Researcher: A tyrosine on a helix marks the binding site of this target, a HEAT repeat domain-containing protein from Bacillales. The binder is a nanobody, numbered sequentially along its chain.

Target: MLKETLIDLLDRDEPDYKAAADMGPQIFPYLLDITKNGGERLAPRAVYTASLIQSDKVTDVLNVLKEGASSSIPEVRVATAAAFNNQQHLGDSNSDTLKFLLNDNDMGVRKMALTSISKDEFHANDSVRSEVKKLTTTENNELRIFATEVYNKIKH

Starting nanobody: QVQLVESGGGMVQPGGSLRLSCAASGFIFQFYDTSWVRRAPGKGPEWVSTIDALDGSTSYADSVKGRFTISRDNAKNTLYLQMNSLKPEDTALYYCARIKWTEGGTRYDHWGQGTQVTVSS

Here is the predicted structure of the unmutated complex.
């Protein structure tokens, strides 16, 4: 079965993400379910897999990312922040999710969101630029320095 | 489960070279910064080097700058430490560690078992 094949590819010490992504957009419902229910082991892998699939329907990826950003598991939220590195156009389409991750209580999640925004291909809108600007005055020294570097790159 | 397994240690003469490897599994390696940390006999842990997972930037302890090079291969889930111009004071158990960012700074949330490097004539 398609879902069982997907799980078999992901539930390995070294998951076959290329093969999983090559299954194509029809697996997004399974990736959404695994993101929600797959726990610490499978849920981050499902989010990462979703980030590798190109789909005509932007909502396919955005639904997985919205679910991943709401996860109680930090590693799932890290994978969600990283997804914008592979799906850089999504920042325009779902600024709320990206802004949510920039303010996550886990520092690793915030750092990953900033890293994804920092990539040359990323097209920050005004809302995202404003949120990164707020981080340039944050109390945490390492985050403030990094946010300042990112803001200087994207403030155009 | 998160696993980090070091290898590549051994005995080498002063001035020699070794390359350490750290095989990572149980997590998405490319999302996490990693460090080499060493523990000389009778000493506490000493930070050696860190590589940022995403932008590839590296940092080194002053005692190893210019002699050691940290690198990573995300396709192989492997962290490396190339050690050149080895000195007796580099003798230690070398650990691979995964970094967790916290409000108070960075800390290591998972460690390997270590690989022994011994530099002597």
């Amino acid at each position: 079965m398609l879902k069982e094949t997907l799980i078999d590819l992901l539930d390995r010490d070294e998951p076959d993400y290329k093969a999983a992504a090559d299954m194509g957009p029809q697996i997004f419902p399974y990736l959404l379910d695994i993101t929600k229910n797959g726990g610490e082991r499978l849920a981050p892998r499902a989010v990462y897999t979703a980030s590798l699939i190109q789909s005509d329907k932007v909502t396919d990826v955005l639904n997985v990312l919205k679910e991943g950003a709401s996860s109680s598991i930090p590693e799932v939220r890290v994978a969600t922040a990283a997804a914008f590195n592979n799906q850089q156009h999504l920042g325009d389409s779902n600024s709320d999710t990206l802004k949510f991750l920039l303010n996550d209580n886990d520092m690793g999640v915030r750092k990953m969101a900033l890293t994804s925004i920092s990539k040359d291909e990323f097209h920050a809108n005004d809302s995202v630029r404003s949120e990164v600007k707020k981080l340039t005055t944050t109390e945490n020294n390492e985050l403030r320095i990094f946010a300042t570097e990112v803001y200087n790159k994207i403030k155009h | 489960q998160v696993q980090l397994v070091e290898s590549g240690g051994g005995m080498v003469q002063p001035g020699g070279s070794l390359r350490l490897s750290c095989a990572a599994s149980g997590f998405i390696f490319q999302f996490y910064d990693t460090s080499w940390v060493r523990r000389a006999p009778g000493k506490g842990p000493e930070w050696v080097s860190t590589i940022d997972a995403l932008d590839g930037s590296t940092s080194y302890a002053d005692s190893v700058k210019g002699r050691f090079t940290i690198s990573r291969d995300n396709a192989k889930n492997t962290l490396y430490l190339q050690m050149n111009s080895l000195k007796p004071e580099d003798t230690a158990l070398y650990y691979c560690a995964r970094i967790k960012w916290t409000e108070g700074g960075t800390r290591y949330d998972h460690w390997g078992q270590g690989t022994q490097v011994t530099v002597s004539s």

What are the comparisons based on?

Modeller: Structures and outcomes alike are computed rather than measured, with each variant judged at its predicted interface.

Researcher: What does Thr102Trp, in the binder's CDR3, do?

Modeller: It comes out behind the starting design in the prediction. Threonine only grazes the target's Met107 and Asn140, and the tryptophan variant has no reliable pose. There may be too little room for the ring.

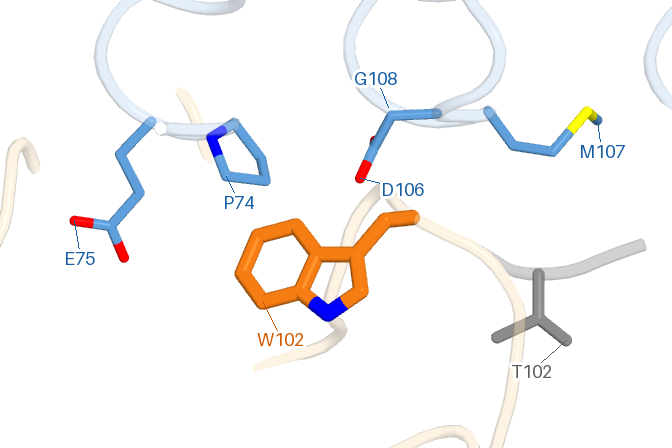
Thr102Trp overlaid on the earlier pose, with the old side chain gray, the new one orange and target residues, including Glu75, Asp106 and Met107, blue. The close-ups each come from a single predicted structure, whose polar contacts are dashed; only those that persist from model to model count as bonds in the text.

Researcher: And Phe31Arg/Leu54Asn, in CDR1 and CDR2?

Modeller: The pair underperforms in silico. Phe31 lies against the target's Tyr48, Val78, Ala79, Ala82 and Met112, while Leu54 meets Met112 and Thr115 and hydrogen-bonds through its backbone to Lys119. The variant cannot be placed confidently. Polar groups probably suit this largely nonpolar surface poorly, though neither substitution can be blamed alone.

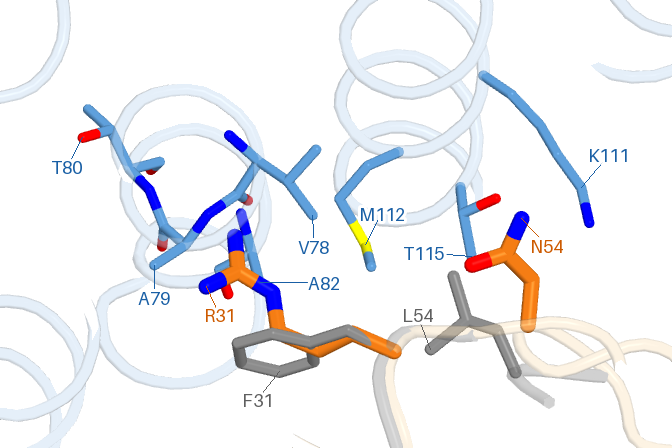
Phe31Arg/Leu54Asn overlaid on the earlier pose, near target Val78, Ala82, Met112 and Thr115.

Researcher: What about Phe31Tyr?

Modeller: It is computed to be unfavorable. Phenylalanine's nonpolar packing gives way to an uncertain pose, perhaps because the added hydroxyl is costly to bury.

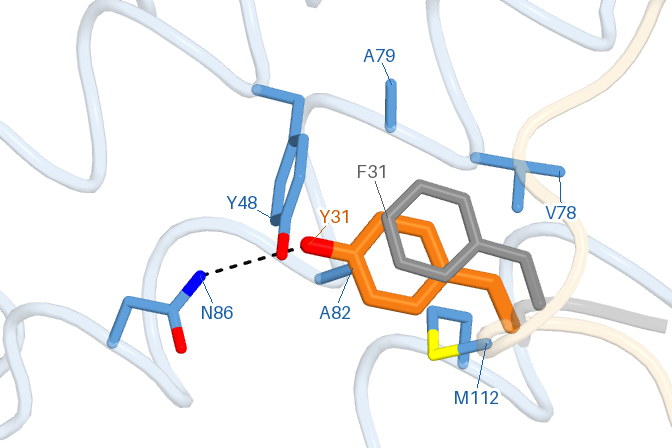
Phe31Tyr with target Tyr48, Val78, Ala79, Ala82 and Met112.

Researcher: How does Ile28Arg fare in CDR1?

Modeller: It falls behind in the prediction. Isoleucine rests on the target's Pro44, and no dependable arrangement emerges with arginine. A long, charged chain seems a poor partner for that ring.

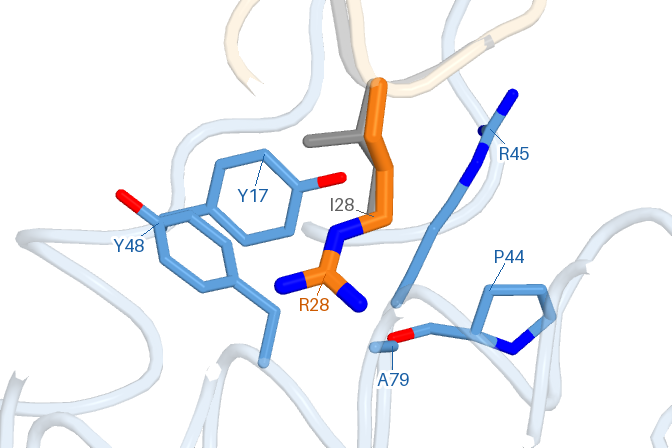
Ile28Arg overlaid on the earlier pose, near target Pro44, Arg45 and Tyr48.

Researcher: And Phe31Tyr/Thr106Ile, spanning CDR1 and CDR3?

Modeller: This step is computed to be about even, so the start remains the running best. Tyr31 meets the target's Tyr48, Ala79 and Ala82, without phenylalanine's packing against Val78 and Met112. Binder residue 106 only brushes target Glu142 either way. The contacts don't explain why the pair fares better than Phe31Tyr alone.

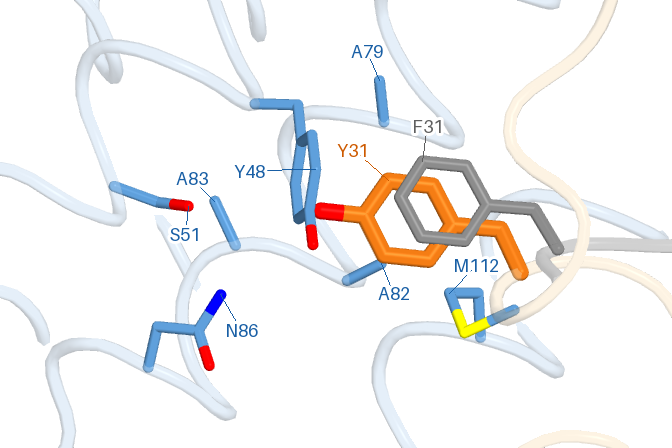
Phe31Tyr with target Tyr48, Ala79, Ala82 and Asn86.

Researcher: What happens with Gln30Pro in CDR1?

Modeller: It comes out far ahead in the prediction and becomes the running best. Glutamine hydrogen-bonds to the target's Tyr48, whereas proline just skims Tyr48 and Met112. Elsewhere, the binder's Leu54 gains packing against target Asn85, and its Thr106 against target Glu142. Proline restricts the backbone, so it may shape the loop in a way that seats the whole nanobody better.

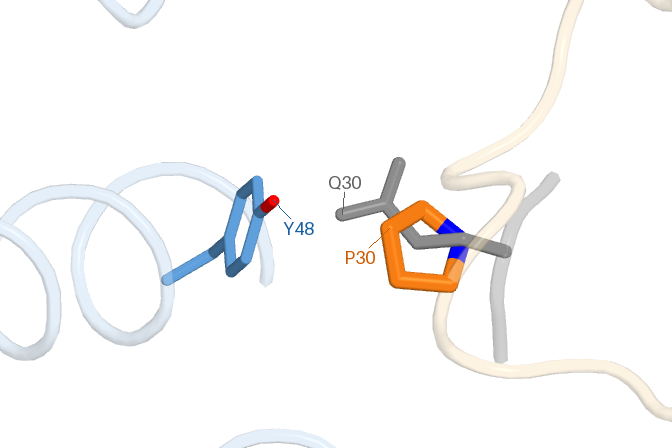
Gln30Pro beside target Tyr48.

Researcher: On that background, what does Trp101Val do in CDR3?

Modeller: It underperforms badly in silico. Tryptophan spreads across the target's Met107, Lys111, Glu142 and Leu143, and with valine the pose becomes uncertain. Valine is presumably too small to cover that surface.

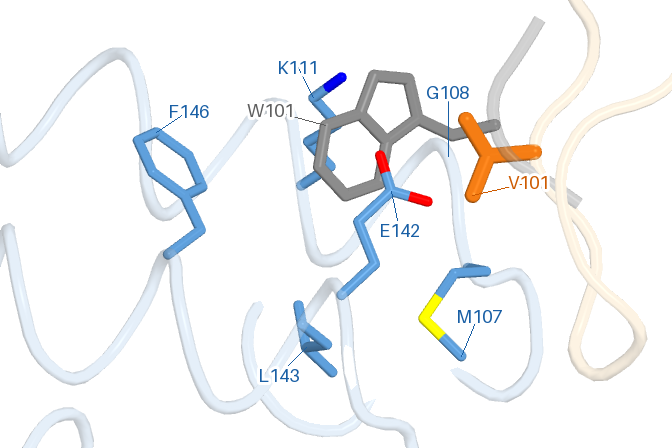
Trp101Val with target Met107, Lys111, Glu142 and Leu143.

Researcher: And Tyr32Lys/Asp52Ile, in CDR1 and CDR2?

Modeller: Together they are computed to be strongly unfavorable. Lys32 forms a salt bridge with the target's Glu75, which tyrosine hardly reaches, but Ile52 gives up aspartate's bridge to target Lys111. The binder's Trp101 also loses packing against target Glu142 and Leu143, and its Thr106 against Glu142. The new bridge apparently cannot offset these losses.

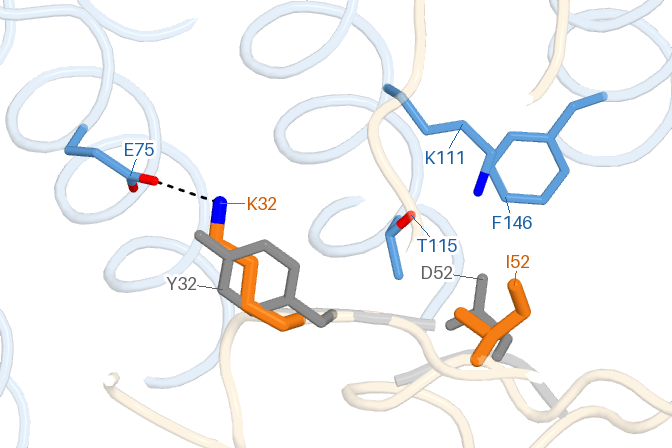
Tyr32Lys/Asp52Ile with target Glu75, Lys111, Thr115 and Phe146.

Researcher: What about Asp52Arg/Leu54Ile, both in CDR2?

Modeller: That variant comes out behind in the prediction. Residue 52 switches its salt bridge from the target's Lys111 to Glu149. Ile54 keeps target Thr115 and engages Lys119, but lacks leucine's packing against Asn85 and Met112. The binder's Phe31 and Trp101 gain packing while its Thr106 loses some, so no single cause is clear.

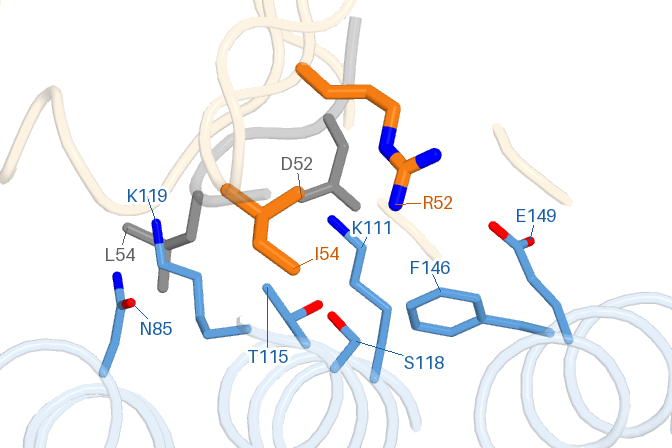
Asp52Arg/Leu54Ile with target Asn85, Lys111, Thr115, Lys119 and Glu149.

Researcher: How does Ile28Leu compare?

Modeller: It trails far behind in the prediction. Ile28 now nestles against the target's Pro44, Arg45 and Tyr48, while leucine yields no trustworthy pose. Both are hydrophobic and equal in size, which suggests that the position of the branch matters.

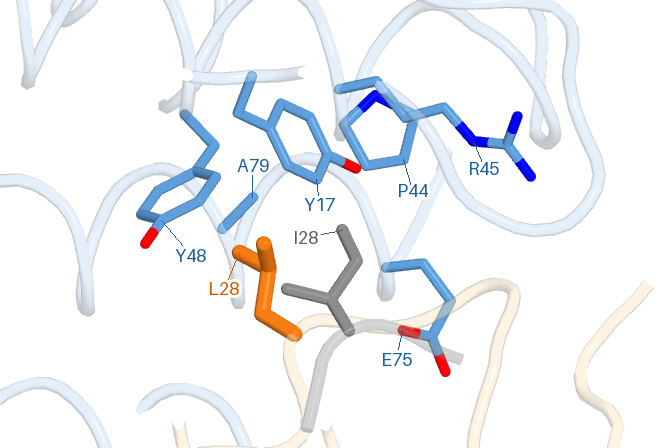
Ile28Leu with target Pro44, Arg45 and Tyr48.

Researcher: And Leu54Phe/Gly105Pro, in CDR2 and CDR3?

Modeller: In silico, this step underperforms by a wide margin. Leu54 fits against the target's Asn85, Met112 and Thr115, and the binder's Gly105 lightly touches target Asn140 and Glu142. The variant's placement is unresolved. Phenylalanine could crowd its site, or proline could distort CDR3.

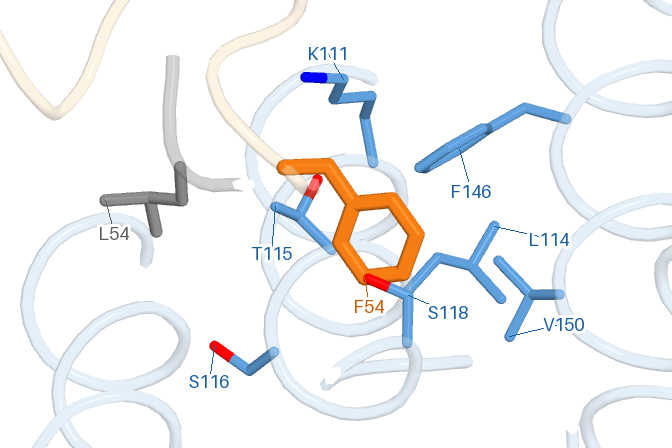
Leu54Phe overlaid on the earlier pose, near target Lys111, Thr115 and Phe146.

Researcher: What does Phe31Leu give?

Modeller: It outperforms the running best in silico and is carried forward. Leucine keeps the target's Tyr48 and Ala79 but lets go of Val78 and Ala82, while the binder's Pro30 settles against Tyr48. A smaller nonpolar side chain may let the loop sit closer.

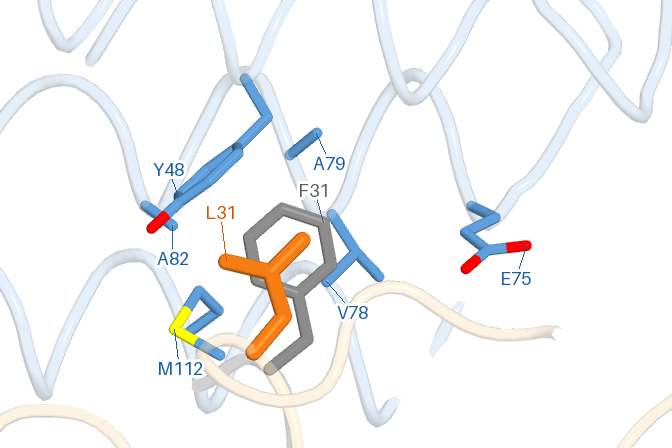
Phe31Leu with target Tyr48, Val78, Ala79 and Ala82.

Researcher: And Leu31Gln at the same position?

Modeller: The substitution is computed to be highly unfavorable. Glutamine touches the target's Ala79 and Ala82, but both it and the binder's Pro30 lose their packing against Tyr48. Although binder Leu54 regains a backbone hydrogen bond to target Lys119, an amide seems ill suited to this nonpolar patch.

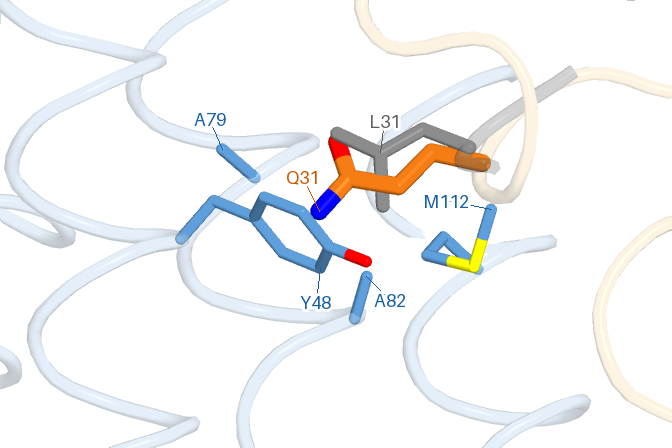
Leu31Gln with target Tyr48, Ala79, Ala82 and Met112.

Researcher: What about Thr34Met/Arg107Tyr, in the binder's CDR1 and CDR3?

Modeller: The pair comes out ahead in the prediction and becomes the running best. Neither position holds a steady target contact before or after. However, the binder's Leu31 gains packing against target Val78 and Met112, and its Ala53 against Met112. The effect is probably indirect, through loop positioning, and cannot be assigned to either substitution.

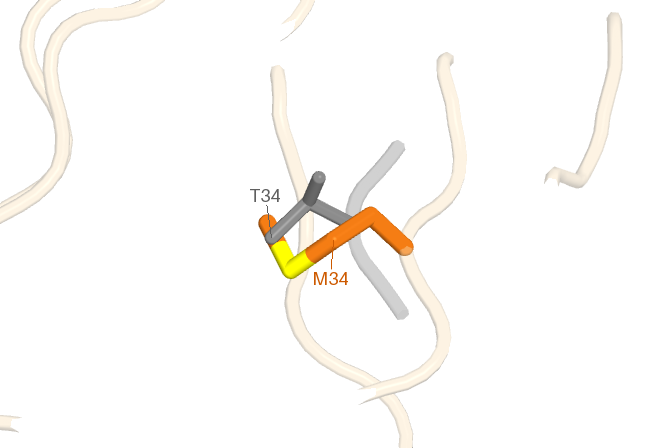
Thr34Met, with no target residue near enough to draw.

Researcher: How does Gly26Pro/Asp52Arg fare, in CDR1 and CDR2?

Modeller: It is roughly level in the prediction and is not kept. Glycine only brushes the target's Asp13, whereas proline presses against it and makes a backbone hydrogen bond to Arg45. The binder's Asp52 by now merely skims target Lys111 and Phe146, and arginine leans on Phe146. These and other gains may be cancelled by binder Leu31 losing target Val78 and Met112, and binder Tyr32 losing a hydrogen bond to target Glu75.

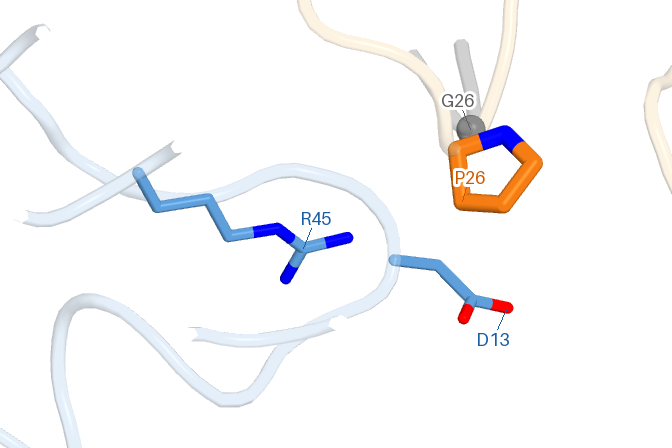
Gly26Pro with target Asp13 and Arg45.

Researcher: And Ala53Glu in CDR2?

Modeller: It underperforms in silico. Alanine rests on the target's Met112. Glutamate keeps that contact, forms a salt bridge with Lys111 and hydrogen-bonds to Thr115. The binder's Asp55 gains packing against target Lys119, but its Glu103 loses target Met107. Partly burying another charge may cost more than the added bonds return.

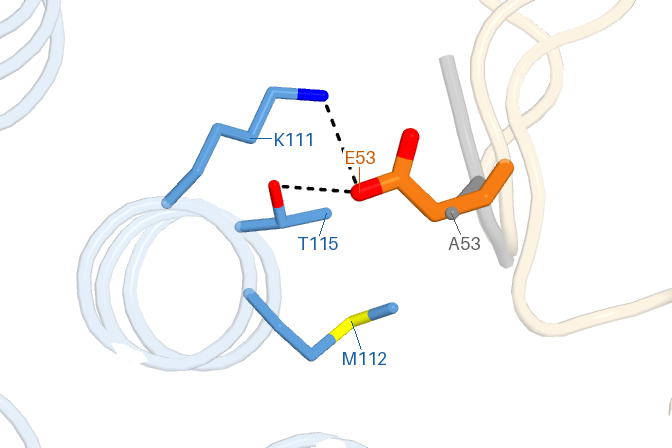
Ala53Glu with target Lys111, Met112 and Thr115.

Researcher: Which design is best overall?

Modeller: The one carrying Gln30Pro/Phe31Leu/Thr34Met/Arg107Tyr. It comes out far ahead of the start in the prediction, with a confidently modelled interface.

Its sequence: QVQLVESGGGMVQPGGSLRLSCAASGFIFPLYDMSWVRRAPGKGPEWVSTIDALDGSTSYADSVKGRFTISRDNAKNTLYLQMNSLKPEDTALYYCARIKWTEGGTYYDHWGQGTQVTVSS

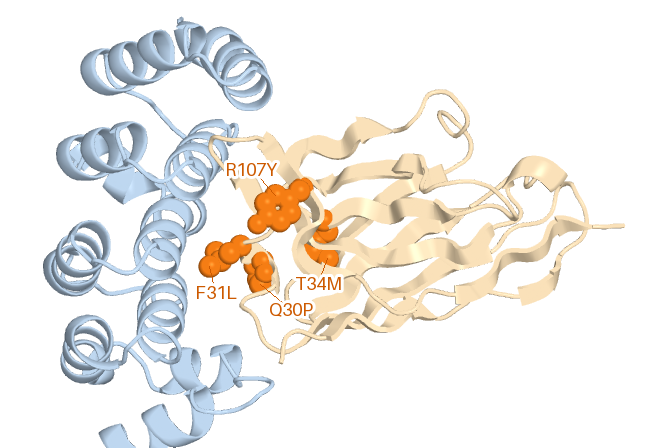
The whole final complex, with the target pale blue, the binder pale orange and side chains that differ from the start as orange spheres.

Researcher: So what does this target want from a binder?

Modeller: The predictions favor closely fitted nonpolar side chains. In CDR1, that means isoleucine at 28 and proline at 30 around the target's Tyr48, and leucine at 31 against its Val78, Ala79 and Met112. In CDR2, a small Ala53 and an aliphatic Leu54 cover target Met112. In CDR3, the broad ring of Trp101 spans target Met107, Lys111, Glu142 and Leu143.

Around that packing, the favored design pairs the binder's Asp33 and Glu103 with target Lys111 and Arg110, and hydrogen-bonds its Tyr32 and Thr106 to target Glu75 and Glu142. The binder's Met34 and Tyr107 are favored together, possibly as loop support.

On the binder, the predictions argue against polar side chains at 31, arginine or leucine at 28, valine at 101, tryptophan at 102 and glutamate at 53. They also caution against adding salt bridges at the expense of existing packing.